Refining a minibinder against a bacterial general stress protein

A tyrosine on a short helix, offering both an aromatic ring and a hydroxyl group, is the landmark of this binding site. It belongs to the target, a bacterial general stress protein containing an FMN-binding split barrel domain. Nothing here was measured in an experiment: all structures and binding effects are computational predictions.

Target sequence: MNIKDVVKVIQASECAQIATFGKDETEGFPEIRALLNLANPKKYPKLKDKAISVDGETVTIYFTTNTSSRKIKQIRANNNVCLYFVLPKKFKGISAIGTMEEVTDMNLKKDFWQTGWLIYYHKGPTDPDYTLMKFTSKYMHCWGNLGIHNFGQPVNSVDK

Starting minibinder, 63 residues: MDKDERNFLKEMFKAEGVDEKEFDEFMDKYELIKAVNSDDDYIILTFKDKDGNTISLEFQKLI

Modelled complex:
């Protein structure tokens, strides 16, 4: 499995799963939930060339969420997150740790806007509750093709 | 309702086990009038028929 195969697994996944550090009532525990997979070209064909990109062994992936959400409060407190993508019938999975950052570029937020998202963000692409987020991977631990494959650098070095 | 907006709503209904025929019949009677985030995991959609009767449905969010 190479980095191109990792991107294919991400693109083929039904949804993304994100783990964040719990805050307030869940302090000390991770929380996980599903997100729309904007990198899936079957679901978001208009985003196929922008929702995911690769630079060396680093992937960048965009997501949307409510600004008012608990996950945004958690990310603002600690933006280290884990994404998980899985194709269980193909025995492939991607565990990616990295950072999540809110996008402040309004032009980029408008470029990602989908009209169907009026269900979530009734004021449109300038809705104050519309957040676009950018994930940048630091280390990915992947399984598939009868093996384990790693990309990027571990975030903490340890001696053997 | 915009075609892309309707298609997104159709997929939300399908995820809750409502097929396309049932969805089309529902949308023939009801107009979406309100959407409220009840918490991080659910959105409440309120619909109204021609007589002014309302129904509120909870949908799981993926955002």

That tyrosine is the target's Y120. In the starting model, the binder's first helix lays F8 against it and against target L36, G116, W117 and I119. The binder's tail, K61 to I63, runs past target L36, N66 and K71, while binder D40 reaches from a loop to target R70. Every mutation is made in the binder, and each variant is built on and compared with the baseline, the best design so far.

The variant N37->H/K61->F underperforms the starting design in silico by a wide margin. Binder N37, on the first strand, only grazes target N66 and Y120, while K61 in the tail hydrogen bonds to that same asparagine. A phenylalanine side chain cannot make this bond, but the variant has no reliable predicted pose, so the cause remains uncertain.

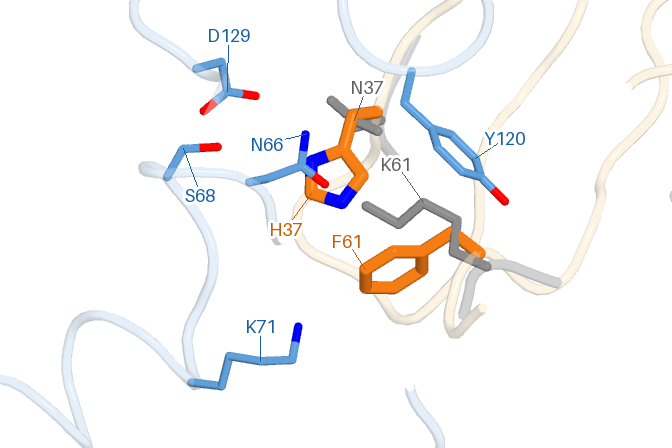
K61->F and N37->H are laid onto the earlier design's pose near target N66, K71 and Y120, with old side chains gray, new ones orange and target residues blue. Dashes in these pictures mark polar contacts in a single prediction; the text counts only contacts that most of the models share.

With I43->M/L45->F, the design also underperforms heavily in silico. Both positions lie on the binder's second strand, where I43 rests on target Y120 and L45 on target I119. Longer or bulkier side chains may not fit here, although the complex is too uncertain to show their contacts.

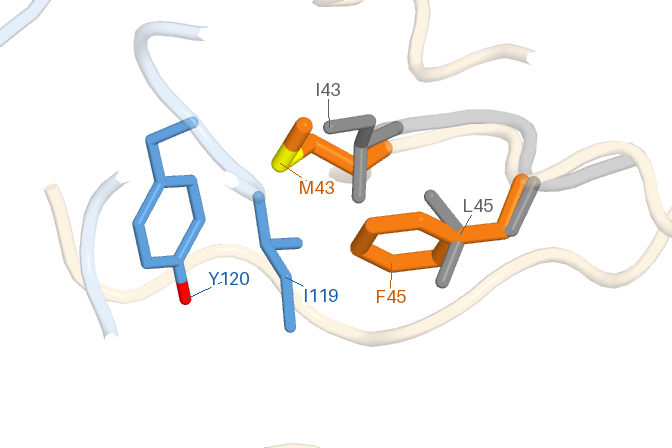
I43->M and L45->F are shown beside target I119 and Y120.

F8->E/I63->V outperforms the baseline in silico. The glutamate gives up the phenylalanine's contacts with target L36 and W117, but stays against G116, I119 and Y120 and adds hydrogen bonds to target Y44 and Y120. Tyrosine hydroxyls are good partners for a carboxylate, which may explain the gain. The smaller terminal valine still touches target L36 and Y120 and keeps its backbone hydrogen bond to target K71. Neither mutation can be credited alone, and both are carried forward.

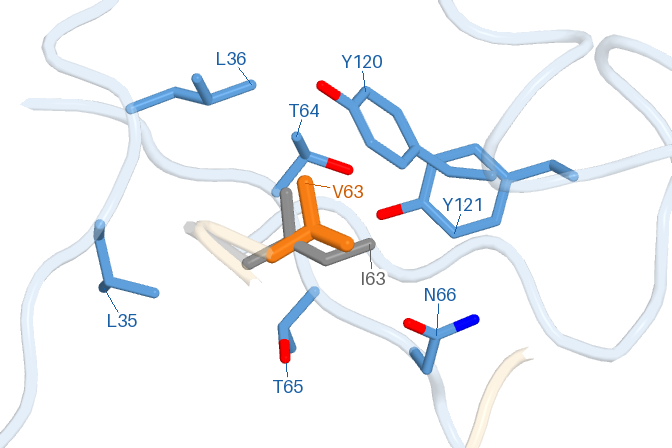
I63->V is shown among target L36, T64, N66, Y120 and Y121.

Against this new baseline, E8->M/N37->F underperforms in silico. Methionine preserves the packing at binder position 8 but loses the hydrogen bonds to target Y44 and Y120. Phenylalanine similarly replaces a hydrogen bond to the target's Y120 backbone with simple packing. Together they suggest that nonpolar contact does not repay the loss of well-placed polar bonds.

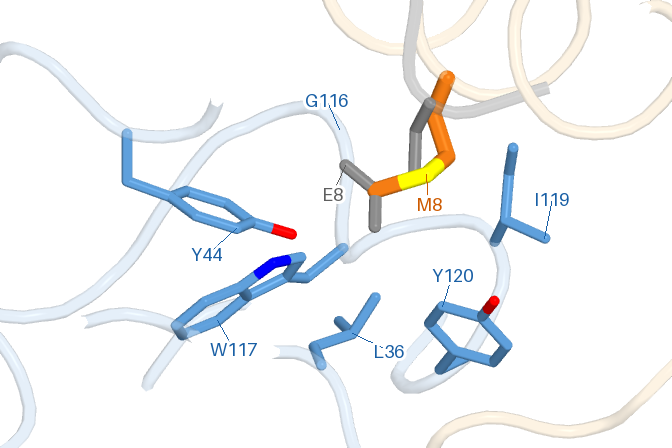
E8->M appears with target Y44, G116, I119 and Y120.

The single mutation E5->H underperforms in silico. This position on the binder's first helix shifts its contact from target L118 to I119, which binder M12 now touches too. Meanwhile, binder D4 leaves target T115, and binder D39 loses a salt bridge with target R70. Those losses may outweigh the new packing.

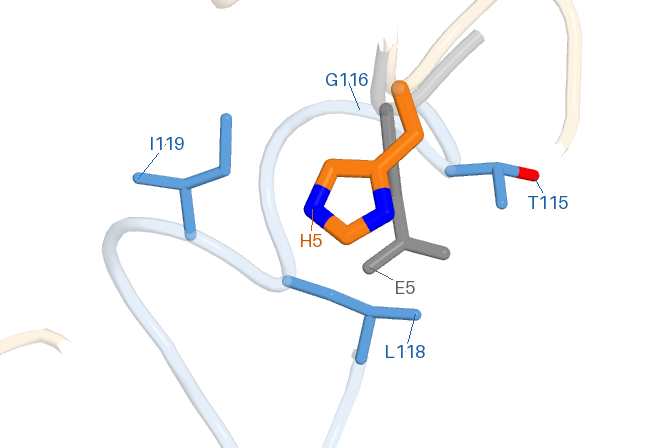
E5->H is shown near target T115, L118 and I119.

E8->Q/I43->Y yields a variant that underperforms in silico. Glutamine has nearly the shape of glutamate without the charge. It keeps the hydrogen bond to target Y44 but loses the one to Y120, along with the I119 contact. The new tyrosine settles against target Y120, which the isoleucine only brushes in the baseline, and the salt bridge from binder D39 to target R70 disappears. A preference for a carboxylate at position 8 is plausible, though not isolated here.

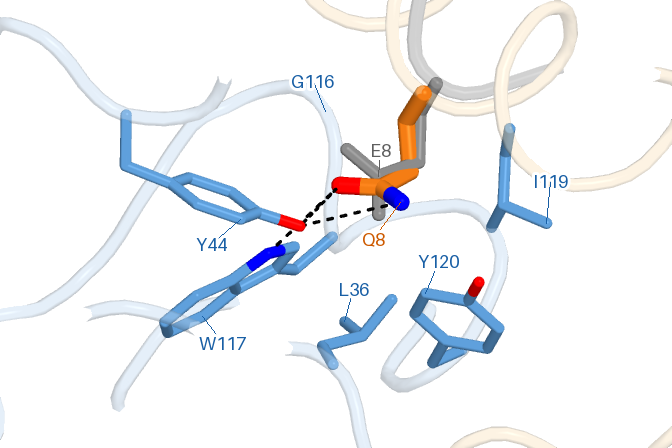
E8->Q is drawn with target Y44, G116, I119 and Y120.

In silico, D4->L/E5->D underperforms the baseline. The aspartate at binder position 4 lies against target T115, whereas leucine finds no lasting partner. Shortening the acid at position 5 removes its contact with target L118 and leaves it skimming T115 and G116. Binder D39 also parts from target R70. Although binder M12 and I43 gain contact with target I119, the start of the helix seems less well seated.

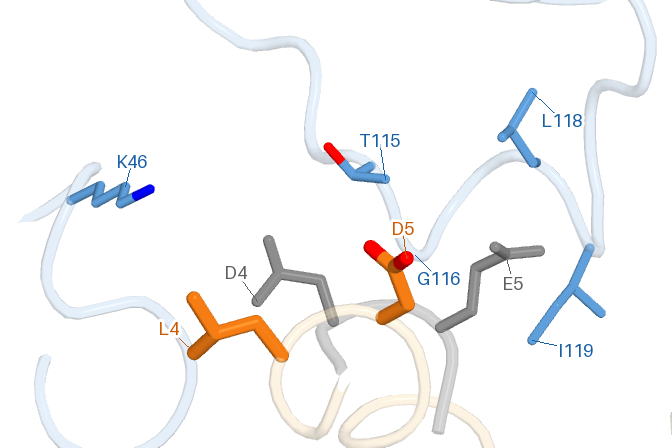
D4->L and E5->D appear near target K46, T115, G116 and L118.

The pair E5->V/E11->P underperforms in silico as well. Valine makes only glancing contact with target T115, G116 and I119, in place of the glutamate's packing on L118. Proline removes binder E11 from the vicinity of the like-charged target E14, but sacrifices its salt bridge with target K43 and makes no stable contact itself. Proline also tends to disrupt helices, so the valine need not be to blame.

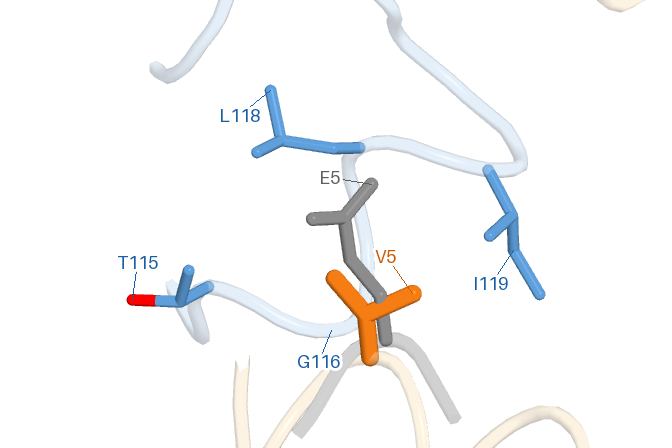
E5->V is shown beside target T115, G116, L118 and I119.

On its own, E5->I outperforms the baseline in silico. Isoleucine exchanges the glutamate's contact with target L118 for packing against T115 and I119, and binder M12 gains contact with I119 too. A branched hydrophobic group with a little more reach than valine appears to suit this face of the target helix. I5 joins E8 and V63 in the baseline.

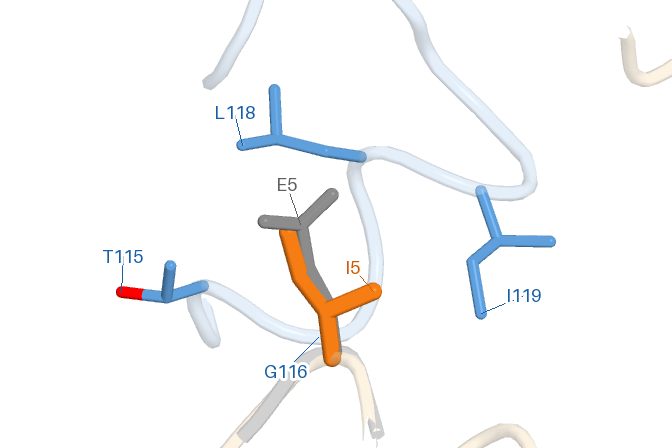
E5->I is shown beside target T115, G116, L118 and I119.

I5->D/M12->I sharply underperforms in silico. The short, charged aspartate scarcely reaches target T115 and I119, where isoleucine sits snugly. Farther along the binder helix, I12 keeps the methionine's contact with target Y120 but not with I119. Both mutations thus withdraw cover from the same hydrophobic target residue, a likely contributor to the drop.

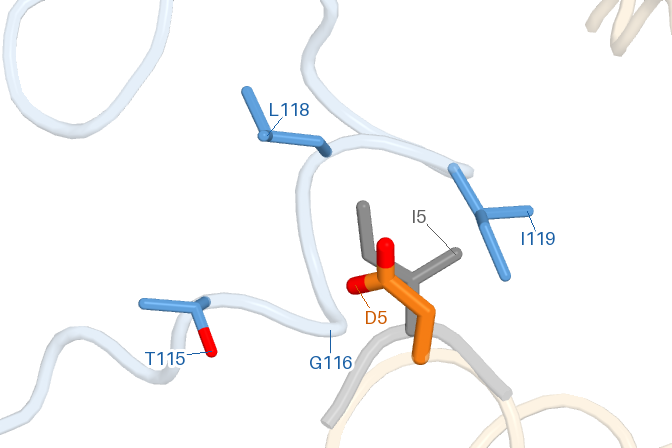
I5->D is drawn with target T115, G116 and I119.

The variant D39->P/L62->I greatly underperforms in silico. In the tail, isoleucine retains the leucine's contacts with target A34, L35 and L36. Proline trades packing on target R70 for a backbone hydrogen bond to it, and binder D41 gains salt bridges with target R33 and K71. However, binder I5 slips off target T115, and binder E8 stops packing against target I119 and Y120. The loop's new bonds may come at the expense of the helix's fit.

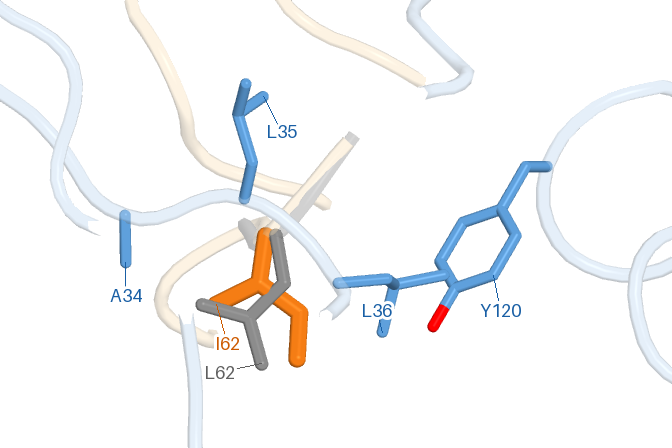
L62->I appears with target A34, L35, L36 and Y120.

Introducing L9->K/D41->E makes the design underperform severely in silico. Lysine still touches target I119, as leucine does, but brings a charge to a hydrophobic spot. Nearby, binder D4 loses target T115 and binder I5 loses target I119. Loop position 41 has no steady contact with either acid, so the lysine is the likelier cause, though it is not tested alone.

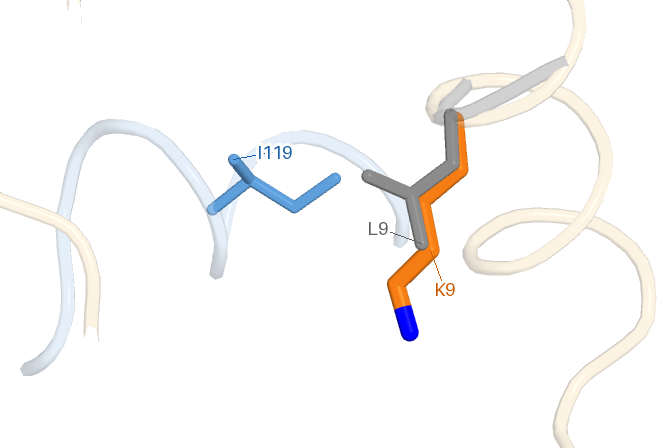
L9->K is shown next to target I119.

D4->G performs about level with the baseline in silico. Glycine largely gives up the aspartate's packing on target T115, and binder I5 loses that contact too, but binder D2 forms a hydrogen bond to the threonine. In the binder's loop, D40 gains target S69 as D39 leaves target R70. These exchanges seem to cancel, and the baseline keeps D4.

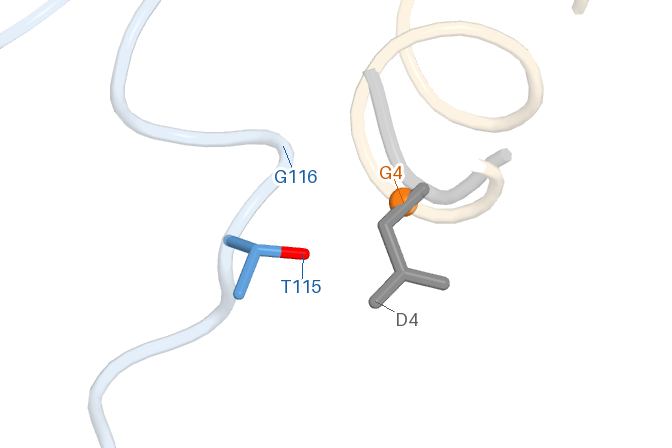
D4->G is drawn beside target T115 and G116.

By a large margin, L9->F/L45->Q underperforms in silico. Phenylalanine maintains the contact with target I119, and strand position 45 remains at that residue's fringe. Binder I5, however, loses its hold on I119, while binder E8 gains packing on target Y44. The ring may crowd its neighbors, or glutamine may unsettle the binder's own core; the contacts alone do not explain so large a decline.

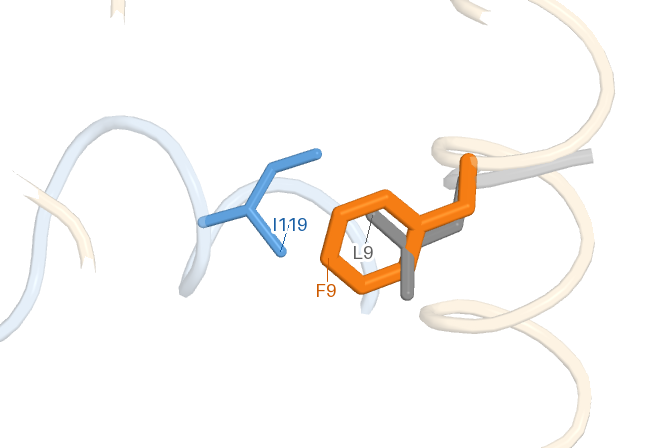
L9->F is shown next to target I119.

With E11->F/E58->P, the design outperforms the baseline in silico. Binder E11 forms a salt bridge with target K43 but sits close to the negative charge of target E14. Phenylalanine removes both interactions and lies against target C15, L36 and K43. Position 58, on the third strand, has no steady target contact before or after. New packing and relief of repulsion probably explain the gain, although an effect of proline on the fold cannot be excluded. Both mutations enter the baseline.

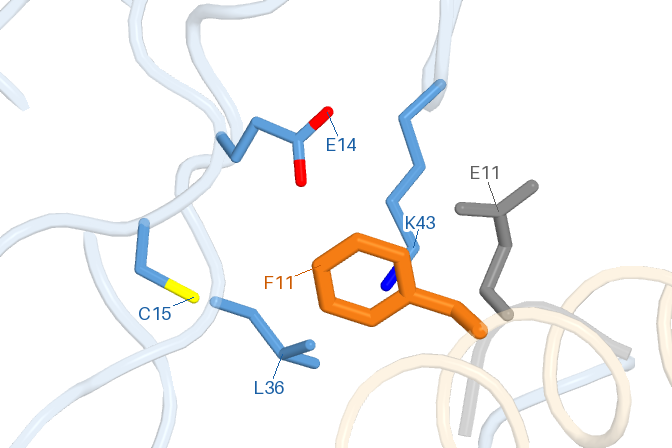
E11->F appears among target E14, C15, L36 and K43.

N37->S/V63->R underperforms that baseline in silico. Serine loses the asparagine's faint contacts with target N66, Y120 and D129. Arginine hydrogen bonds to target Y44 and T64 and reaches W117, but abandons the valine's packing on L36, while binder F11 loses target C15. A long, charged side chain may cost more in this partly hydrophobic space than its hydrogen bonds return.

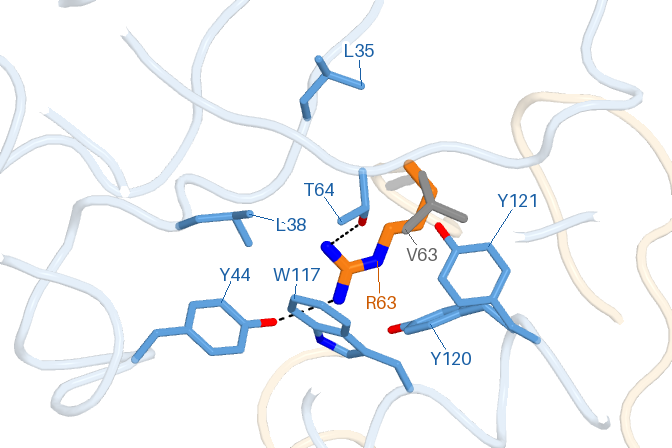
V63->R is drawn among target Y44, T64, W117 and Y120.

Tested alone, I43->M roughly matches the baseline in silico. Methionine keeps the contact with target I119 and adds Y120, while binder D40 gains a hydrogen bond to the backbone of target K71. The extra contacts bring no clear predicted benefit, so I43 stays. This tolerance hints that L45->F drives the decline in the earlier pairing, though the surrounding sequence now differs.

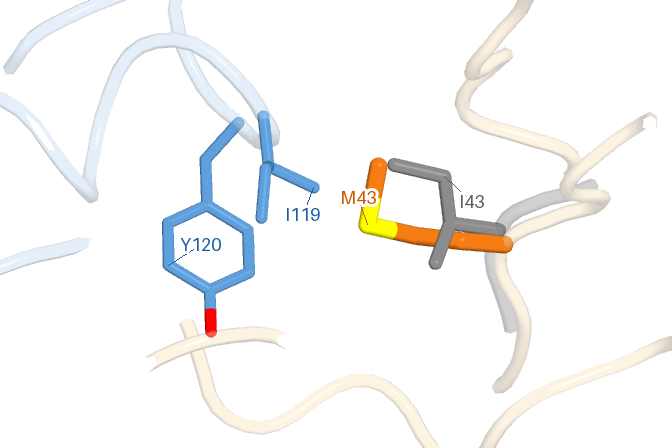
I43->M is shown beside target I119 and Y120.

The best design overall carries E5->I/F8->E/E11->F/E58->P/I63->V. It far outperforms the starting design in silico, and its interface is predicted with confidence.

Final sequence: MDKDIRNELKFMFKAEGVDEKEFDEFMDKYELIKAVNSDDDYIILTFKDKDGNTISLPFQKLV

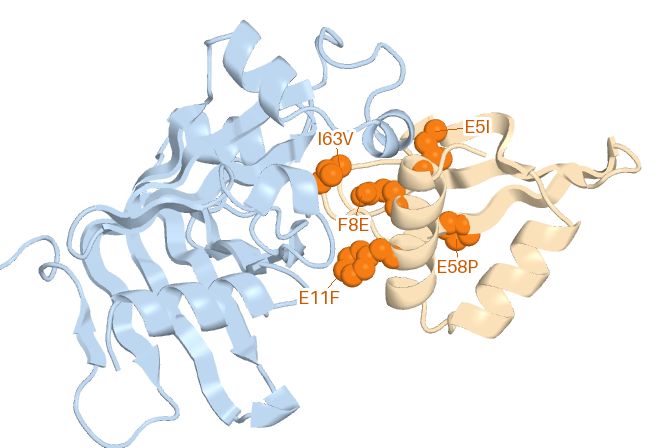
The whole final complex shows the target in pale blue and the binder in pale orange, with side chains that differ from the start as orange spheres.

The predictions favor a binder that surrounds target I119 with aliphatic side chains: I5, L9 and M12 from the first helix, supported by isoleucine or methionine at strand position 43. Isoleucine at position 5 is the one gain traced to a single mutation. Amid this packing, the models prefer glutamate at binder position 8, where it hydrogen bonds to target Y44 and Y120 and, in the final design, forms a salt bridge with target K43. At binder position 11 they favor phenylalanine against target C15 and L36 over an acid near target E14.

The favored tail keeps K61 bonded to target N66, with hydrophobic L62 and V63 against target L36 and their backbones bonded to target L36 and K71, respectively. Complementary charges complete the modelled interface: binder D4 with target K46, binder K14 with target E14, and binder D40 with target R70.

With the caution that most mutations come in pairs, the predictions argue against charge at binder positions 5 and 9, a neutral replacement for E8, aromatic bulk at 9, 45 or 61, proline in the first helix and arginine at 63. They also disfavor new peripheral bonds when these accompany looser packing against the target's I119 and Y120.